Side-chain swaps in a minibinder for a DUF3343 domain-containing protein

The target was a DUF3343 domain-containing protein from Oceanirhabdus, possibly a single domain of the full protein.

Target sequence: MDKIYLITFKNTHDAIKGESIANKKNVKVRVMPTPTKITKSCGISLEMNHENMLILKEEIKKEKMNINNIYLIKNGEYISSEIDNI

Starting binder sequence: NNLEAVEASAAEARKAAESMTNPQWRAFALSLIPLIVYGDPRVIHQINVDEFPFESEEDKREFREFLEKAKALAELVIEARKANQ

Computed backbone of the complex, before any changes:
């Protein structure tokens, strides 16, 4: 089962650092425009599958990666996801 | 020199991004420039515009124009980083 997640960022600096961490961890991410319905976020978001989200979860919990929100993408909708439930 | 070339290319990419009429795509394009310059410039070559949810052909055309400038910028950044190794 291949769940797809979107990570949003508060600002561009955090997004750049997040992308750098993903590269260092060999996590495959797609750079995506932040959906218009998601407000107060940088225009760049990172999209990845569940396996890769689990790897980045550890970096987020260690506070090495600063994010705004995590969403599960389901049927074209963005469902806010708590990091501990992933 | 390499720095001047990167700065000039970034200015051209910014001009293209600022010319975009759709605010979502403009914000995305504007955010990609610092990602190229300060982050990993190779990410721009992985972008497939056909996989993006463009609502109009005009938005897609404007983003393709930006993307041409962004790719040129990325190549200059890659070359500049090689020179500093």
């Amino acid at each position: 089962m291949d769940k797809i997640y979107l990570i949003t960022f508060k600002n561009t600096h955090d997004a750049i650092k997040g992308e750098s961490i993903a590269n260092k961890k060999n996590v495959k991410v797609r750079v995506m425009p932040t959906p218009t319905k998601i407000t107060k976020s940088c225009g760049i978001s990172l999209e990845m599958n569940h396996e890769n989200m689990l790897i980045l979860k550890e970096e987020i919990k260690k506070e090495k990666m600063n994010i705004n929100n995590i969403y599960l993408i389901k049927n074209g909708e963005y469902i806010s996801s708590e990091i501990d439930n992933i | 020199n390499n720095l001047e070339a990167v700065e000039a290319s970034a200015a051209e990419a910014r001009k293209a991004a600022e010319s975009m009429t759709n605010p979502q795509w403009r914000a995305f394009a504007l955010s990609l420039i610092p990602l190229i310059v300060y982050g990993d410039p190779r990410v721009i070559h992985q972008i497939n515009v056909d996989e993006f949810p463009f609502e109009s052909e005009e938005d897609k055309r404007e983003f393709r124009e930006f993307l041409e400038k962004a790719k040129a910028l990325a190549e200059l950044v890659i070359e500049a980083r090689k020179a500093n190794q």

All structures and binding outcomes described here were computed by a predictive model, and none was measured at the bench.

1. The first mutant combined Ala27Ile and Phe28Leu in helix 2 of the binder. Ala27 had only grazed the target's Gly43, whereas Phe28 had packed against the target's Val31, Met32, Pro33 and Ile44. Computed binding fell far below that of the starting design, which remained the parent sequence, the best so far and the basis for the next swaps. The mutant could not be placed reliably on the target. Leucine may have underfilled the ring's site, or isoleucine may have crowded its surroundings.

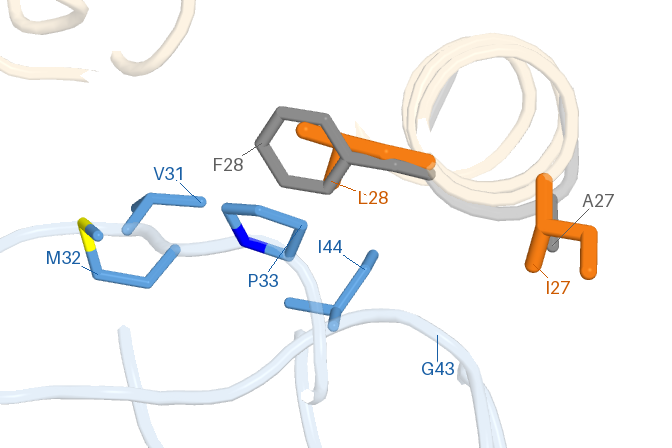
Phe28Leu and Ala27Ile near the target's Val31, Met32, Pro33, Gly43 and Ile44, with old side chains in gray, new ones in orange and target residues in blue. Here and below, any dashes link polar atoms that lie close in one sampled model; a bond that most other predictions lack is treated as absent in the text.

2. Phe28Trp and Leu35Phe enlarged two side chains on helix 2. Phe28 had covered the target's hydrophobic patch around Met32, and Leu35 had rested on the target's Ile16 and Ile44. The mutant was predicted to bind worse and was dropped. Trp28 kept the old partners, while Phe35 added the target's Ala15, Glu19 and Val31. However, the binder's Trp25 and Leu32 lost their packing, and its Gln24 lost a hydrogen bond. The combined bulk probably displaced the helix.

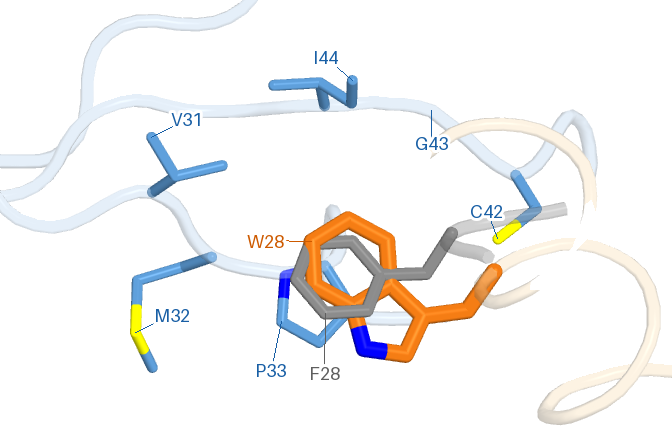
Phe28Trp beside the target's Val31, Met32, Pro33 and Ile44.

3. Pro34Glu replaced a helix 2 proline that had leaned on the target's Thr12. Computed binding went up, and this mutant became the parent sequence. Glu34 packed on the same threonine, and the binder's Ser31 gained a hydrogen bond to it. Proline lacks the backbone hydrogen that helices use for internal bonding, so replacing it with glutamate may have let this turn settle more favorably.

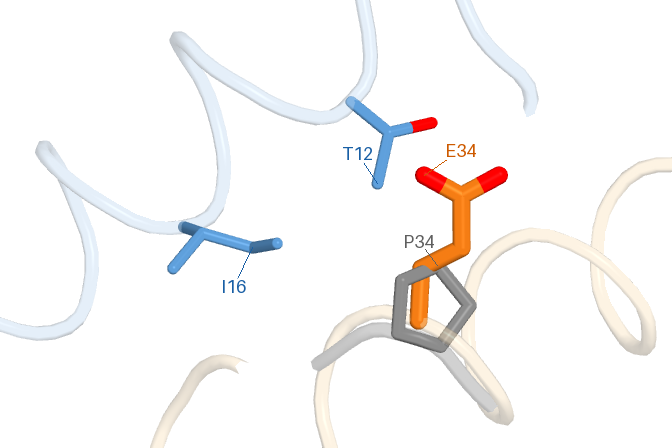
Pro34Glu with the target's Thr12 and Ile16.

4. Val43Tyr put a large aromatic residue in helix 3, where valine had packed against the target's Val31. The prediction was for worse binding, so valine stayed. Tyr43 kept that contact and hydrogen-bonded to the same residue's backbone, but the binder's Leu32 and Leu35 came off the target's Ile44, and its Phe52 left the target's Pro33. The ring seemed too large for the space, gaining a local bond at the expense of packing elsewhere.

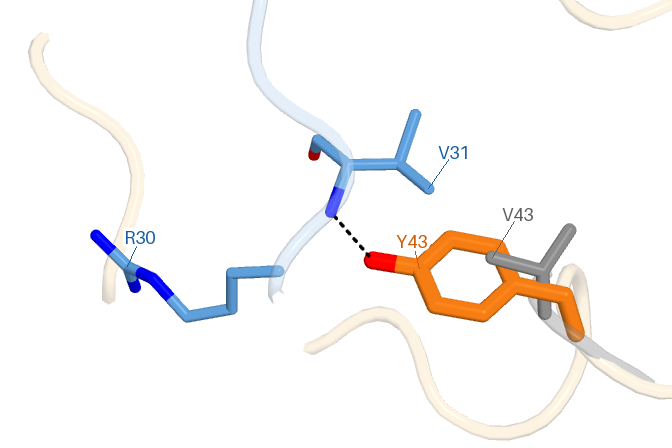
Val43Tyr next to the target's Arg30 and Val31.

5. Gln24Asn and Glu34His were made together in helix 2. Gln24 had hydrogen-bonded to the backbone of the target's Thr34 and packed on its Thr36, while Glu34 had touched the target's Thr12. This mutant was predicted to bind far worse and was discarded. Both new residues kept those packing contacts, but the shorter Asn24 missed the backbone bond, and the binder's Ser31 lost its bond to Thr12. Weakened polar contacts at both sites may have contributed, although neither swap could be blamed individually.

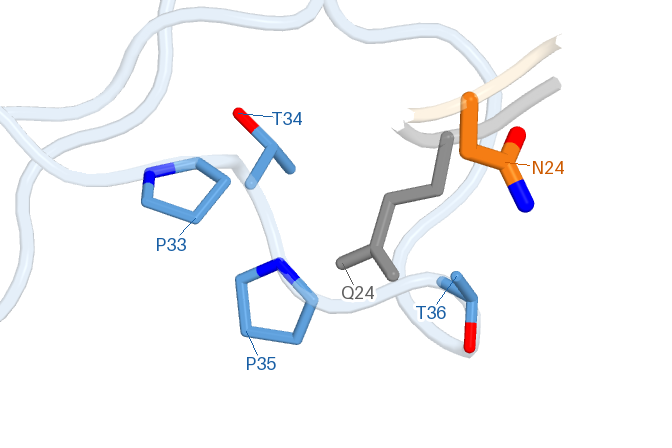
Gln24Asn beside the target's Pro33, Thr34, Pro35 and Thr36.

6. Leu32Ala trimmed a helix 2 side chain that had packed on the target's Ile44. Computed binding went down, and the parent sequence kept its leucine. Alanine barely reached Ile44, and no other contact changed. The likely cost was lost hydrophobic packing, since a methyl group cannot fill the space of a leucine side chain.

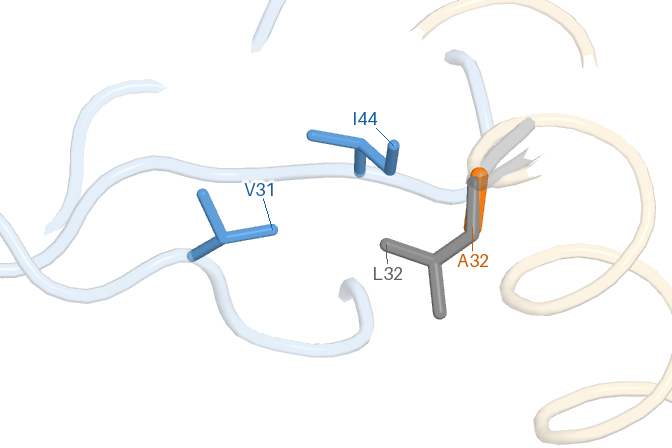
Leu32Ala with the target's Val31 and Ile44.

7. This mutant paired Phe28Met in helix 2 with Gly39Lys in the following loop. Phe28 had lain across the target's Val31, Met32, Pro33 and Ile44, and Gly39 had just brushed the target's Ile16. Predicted binding dropped steeply, and neither swap was kept. No trustworthy binding arrangement emerged. Flexible methionine may have been a poor substitute for a flat ring, but losing glycine could also have strained the loop, as glycine allows backbone angles that other residues resist.

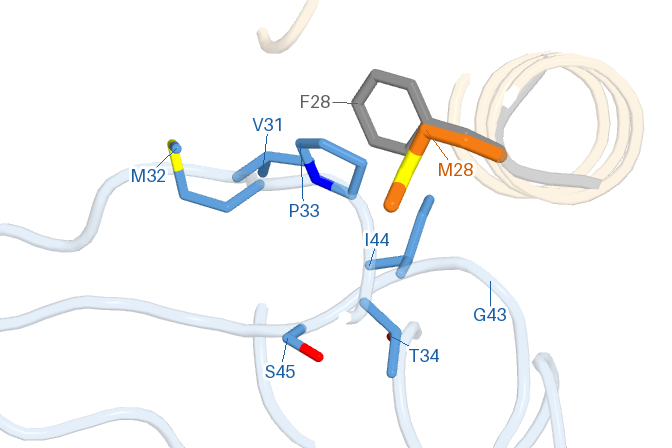
Phe28Met, with the mutant laid onto the earlier design's pose, near the target's Val31, Met32, Pro33 and Ile44.

8. Phe52Glu introduced a charge in the loop after helix 3, where phenylalanine had packed on the target's Met32 and Pro33. The mutant was predicted to bind worse than the parent sequence and was set aside. Glu52 formed a salt bridge with the target's Arg30, but the binder's Glu51 lost its own bridge to that arginine. The swap apparently traded one charge pair for another while giving up the ring's packing.

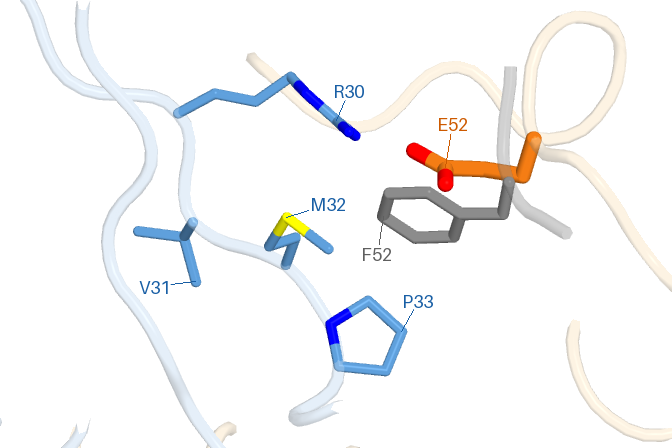
Phe52Glu near the target's Arg30, Val31, Met32 and Pro33.

9. Val43Thr exchanged a methyl group for a hydroxyl at the helix 3 position that had touched the target's Val31. Binding was predicted to improve, making this the new parent sequence. Thr43 still packed on Val31, and it also packed against and hydrogen-bonded to the target's Glu19. The binder's Asp40 no longer sat close to that like-charged glutamate. Threonine probably suited this border between greasy and charged surface because it offered a polar group without tyrosine's bulk.

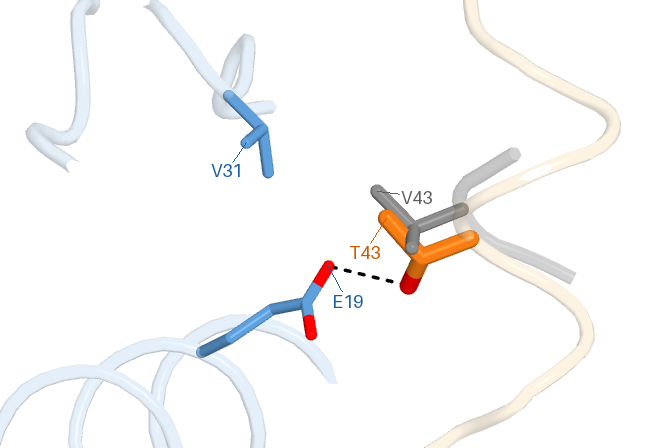
Val43Thr with the target's Glu19 and Val31.

10. Glu58Gln removed a negative charge from helix 4, at a position with no consistent contact with the target. Computed binding was essentially unchanged, and the swap was not adopted. Gln58 made no steady contact either, suggesting that this charge lay too far from the interface to matter much.

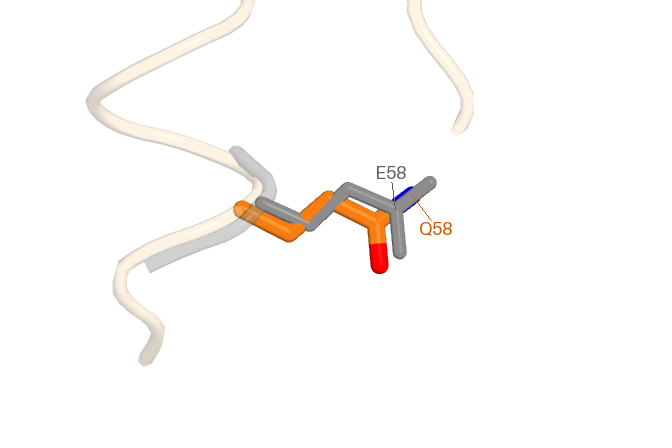
Glu58Gln, with no target residue close enough to be drawn.

11. Asp40Met changed the loop between helices 2 and 3, where aspartate now only skimmed the target's Glu19 and Asn23. The mutant was predicted to bind about as well as the parent sequence, which was retained. Met40 packed on the target's Glu19, Ser20 and Asn23. These extra contacts may have been worth little because a nonpolar side chain gains little from covering polar surface.

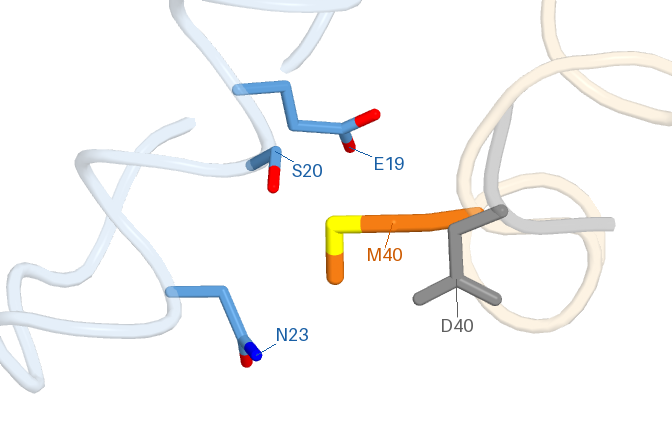
Asp40Met beside the target's Glu19, Ser20 and Asn23.

12. Ser31Ala and Phe52Tyr came as a pair. In helix 2, Ser31 had hydrogen-bonded to the target's Thr12 and packed on its Ile44, while the loop residue Phe52 had rested on the target's Met32 and Pro33. Computed binding rose, and both swaps entered the parent sequence. Ala31 kept only the Ile44 contact. Tyr52 packed on the target's Arg30 and Met32 and hydrogen-bonded to the backbone of its Val31. The binder's Ile47, Glu51 and Pro53 gained contacts along this same strand, although its Leu35 left Ile44. A better-seated loop was a plausible explanation, but alanine also favors helices, and neither swap was tested alone.

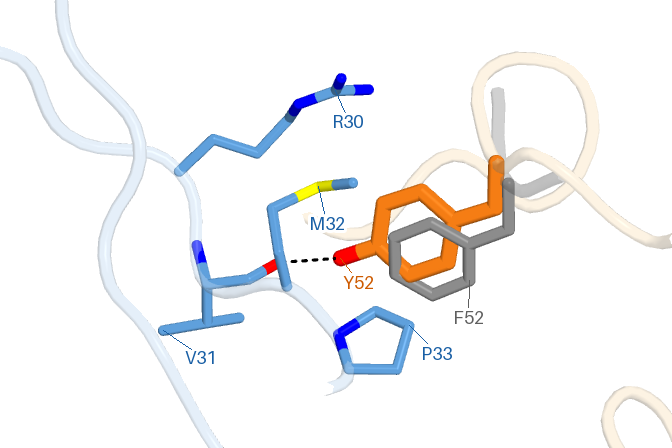
Phe52Tyr against the target's Arg30, Val31, Met32 and Pro33.

13. Ala31Asp and Tyr38Glu added negative charges to helix 2. Ala31 had packed on the target's Ile44, and Tyr38 had made only glancing contact with the target's Ile16. Predicted binding stayed about level, so the parent sequence stood. Asp31 kept the packing and hydrogen-bonded to the target's Thr12 and the backbone of its Gly43, while Glu38 remained peripheral. Helix 2 gained some packing, and the binder's Tyr52 left the target's Arg30. The cost of stripping water from a carboxylate may have offset the new bonds.

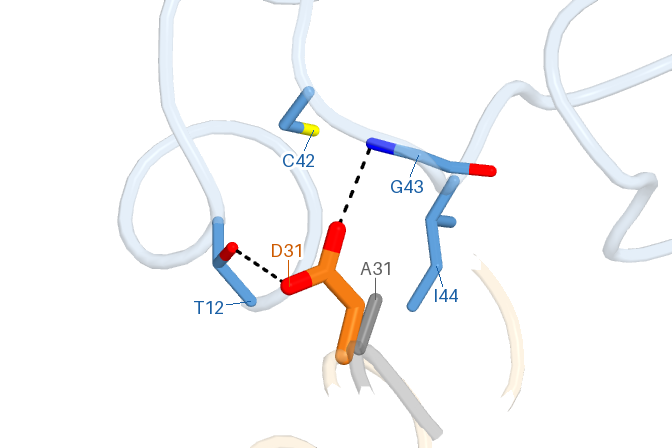
Ala31Asp near the target's Thr12, Cys42, Gly43 and Ile44.

14. Tyr38Phe removed the hydroxyl from the helix 2 residue that had grazed the target's Ile16. The swap made no appreciable difference to computed binding and was left out. Phe38 touched Ile16 just as lightly, so the hydroxyl had probably contributed little.

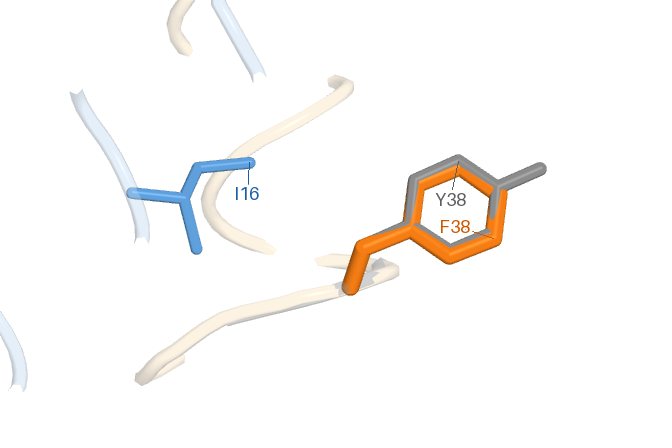
Tyr38Phe with the target's Ile16.

15. Pro53Ile altered a loop residue that had packed on the target's Met32. This mutant was predicted to bind much like the parent sequence and did not replace it. Ile53 had no steady target contact. The binder's Tyr52 shifted from the target's Arg30 to its Pro33, and the binder's Leu35 regained the target's Ile44. Either the proline contact was minor or these adjustments compensated for it.

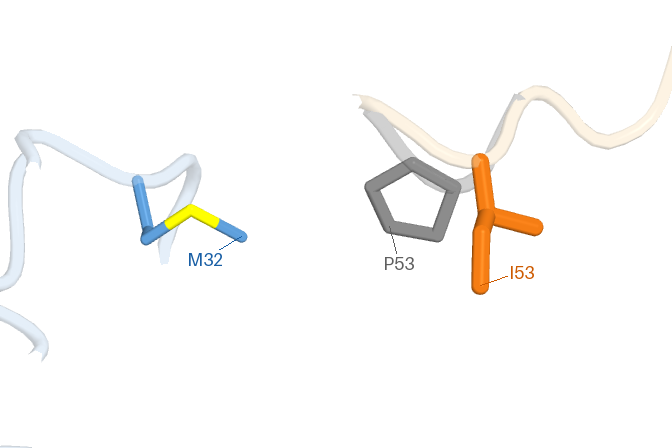
Pro53Ile near the target's Met32.

16. Trp25Val shrank a helix 2 residue that had packed against the target's Pro33. Computed binding declined, and tryptophan was retained. Val25 made no lasting contact. Despite some new packing by the binder's Leu35 and Tyr52, its Gln24, Ile47 and Glu51 each lost an interaction. Aromatic rings pack well against proline, and this one may also have helped hold nearby parts of the binder in place.

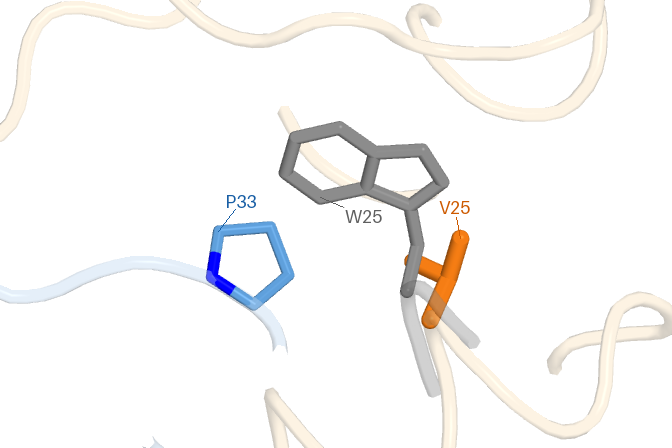
Trp25Val beside the target's Pro33.

17. Asp40Glu lengthened the acidic loop residue that had barely reached the target's Glu19 and Asn23. The prediction showed no real change in binding, and aspartate stayed. Glu40 was equally loosely engaged. Together with the methionine mutant, this suggested a tolerant position at the rim of the interface.

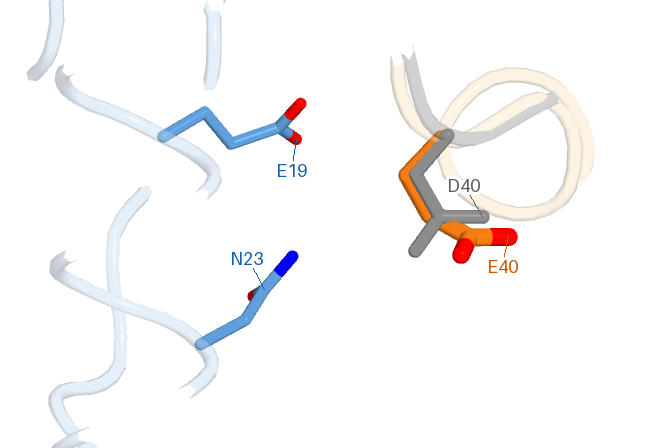
Asp40Glu near the target's Glu19 and Asn23.

18. Gln24Leu and Tyr38Lys changed opposite ends of helix 2. Gln24 had packed on the target's Pro33 and Thr36 and hydrogen-bonded to the backbone of its Thr34, while Tyr38 had brushed the target's Ile16. Computed binding held roughly steady, and the parent sequence was kept. Leu24 lost the hydrogen bond but added packing on the target's Pro35. Lys38 stayed marginal, and the binder's Pro53 left the target's Met32. Nonpolar contact may have replaced the bond, so its loss alone seemed unlikely to explain mutant 5.

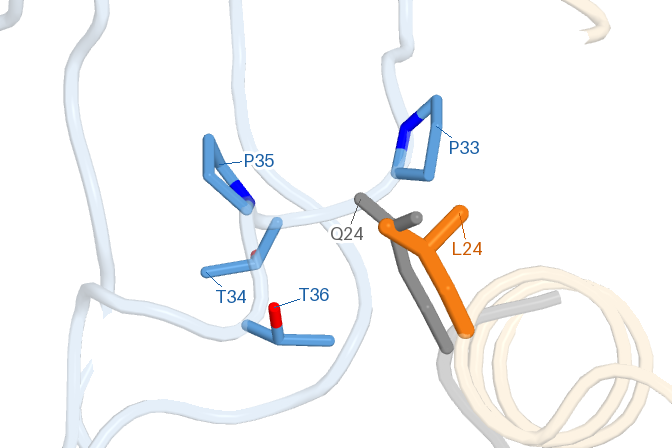
Gln24Leu against the target's Pro33, Thr34, Pro35 and Thr36.

The best design overall was mutant 12, which carried Ser31Ala, Pro34Glu, Val43Thr and Phe52Tyr. It was predicted to bind far better than the starting design, with a confidently modelled interface.

Final binder sequence: NNLEAVEASAAEARKAAESMTNPQWRAFALALIELIVYGDPRTIHQINVDEYPFESEEDKREFREFLEKAKALAELVIEARKANQ

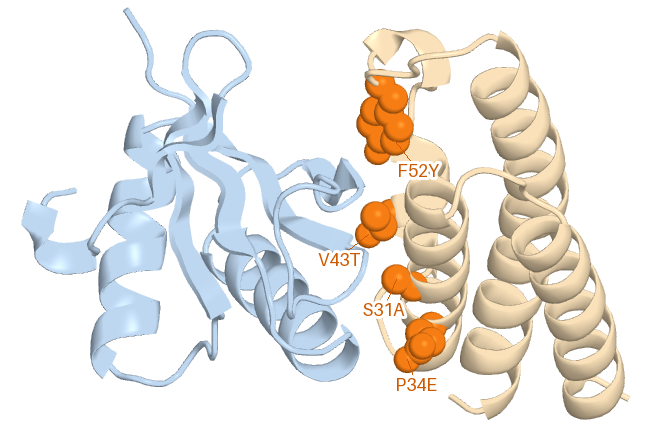
The whole final complex, with the target in pale blue, the binder in pale orange and side chains that differ from the start as orange spheres.

The predictions favored a binder that covered the target's hydrophobic Val31, Met32, Pro33 and Ile44 with closely fitted side chains. On the binder, that meant a large aromatic ring at 25, leucine rather than alanine at 32, and probably phenylalanine at 28, although every replacement there came with a second swap. Leu35 was left in place against the target's Ile16.

Around this core, the predictions favored glutamate over proline at binder position 34 and a small hydrogen-bonding residue, threonine, at 43 to meet the target's Glu19. Tyrosine at 52, introduced with alanine at 31, combined ring packing with a bond to the target's backbone, while the binder's Glu51 paired with the target's Arg30. Binder position 24 accepted glutamine or leucine, and positions 38, 40, 53 and 58 tolerated the swaps tried without benefiting.

The changes to avoid, by these predictions, were shrinking the binder's hydrophobic anchors, putting a bulky ring at 43, enlarging 28 and 35 together, exchanging the ring at 52 for an acid, and pairing Asn24 with His34. New contacts tended to help only when the existing hydrophobic core stayed largely intact.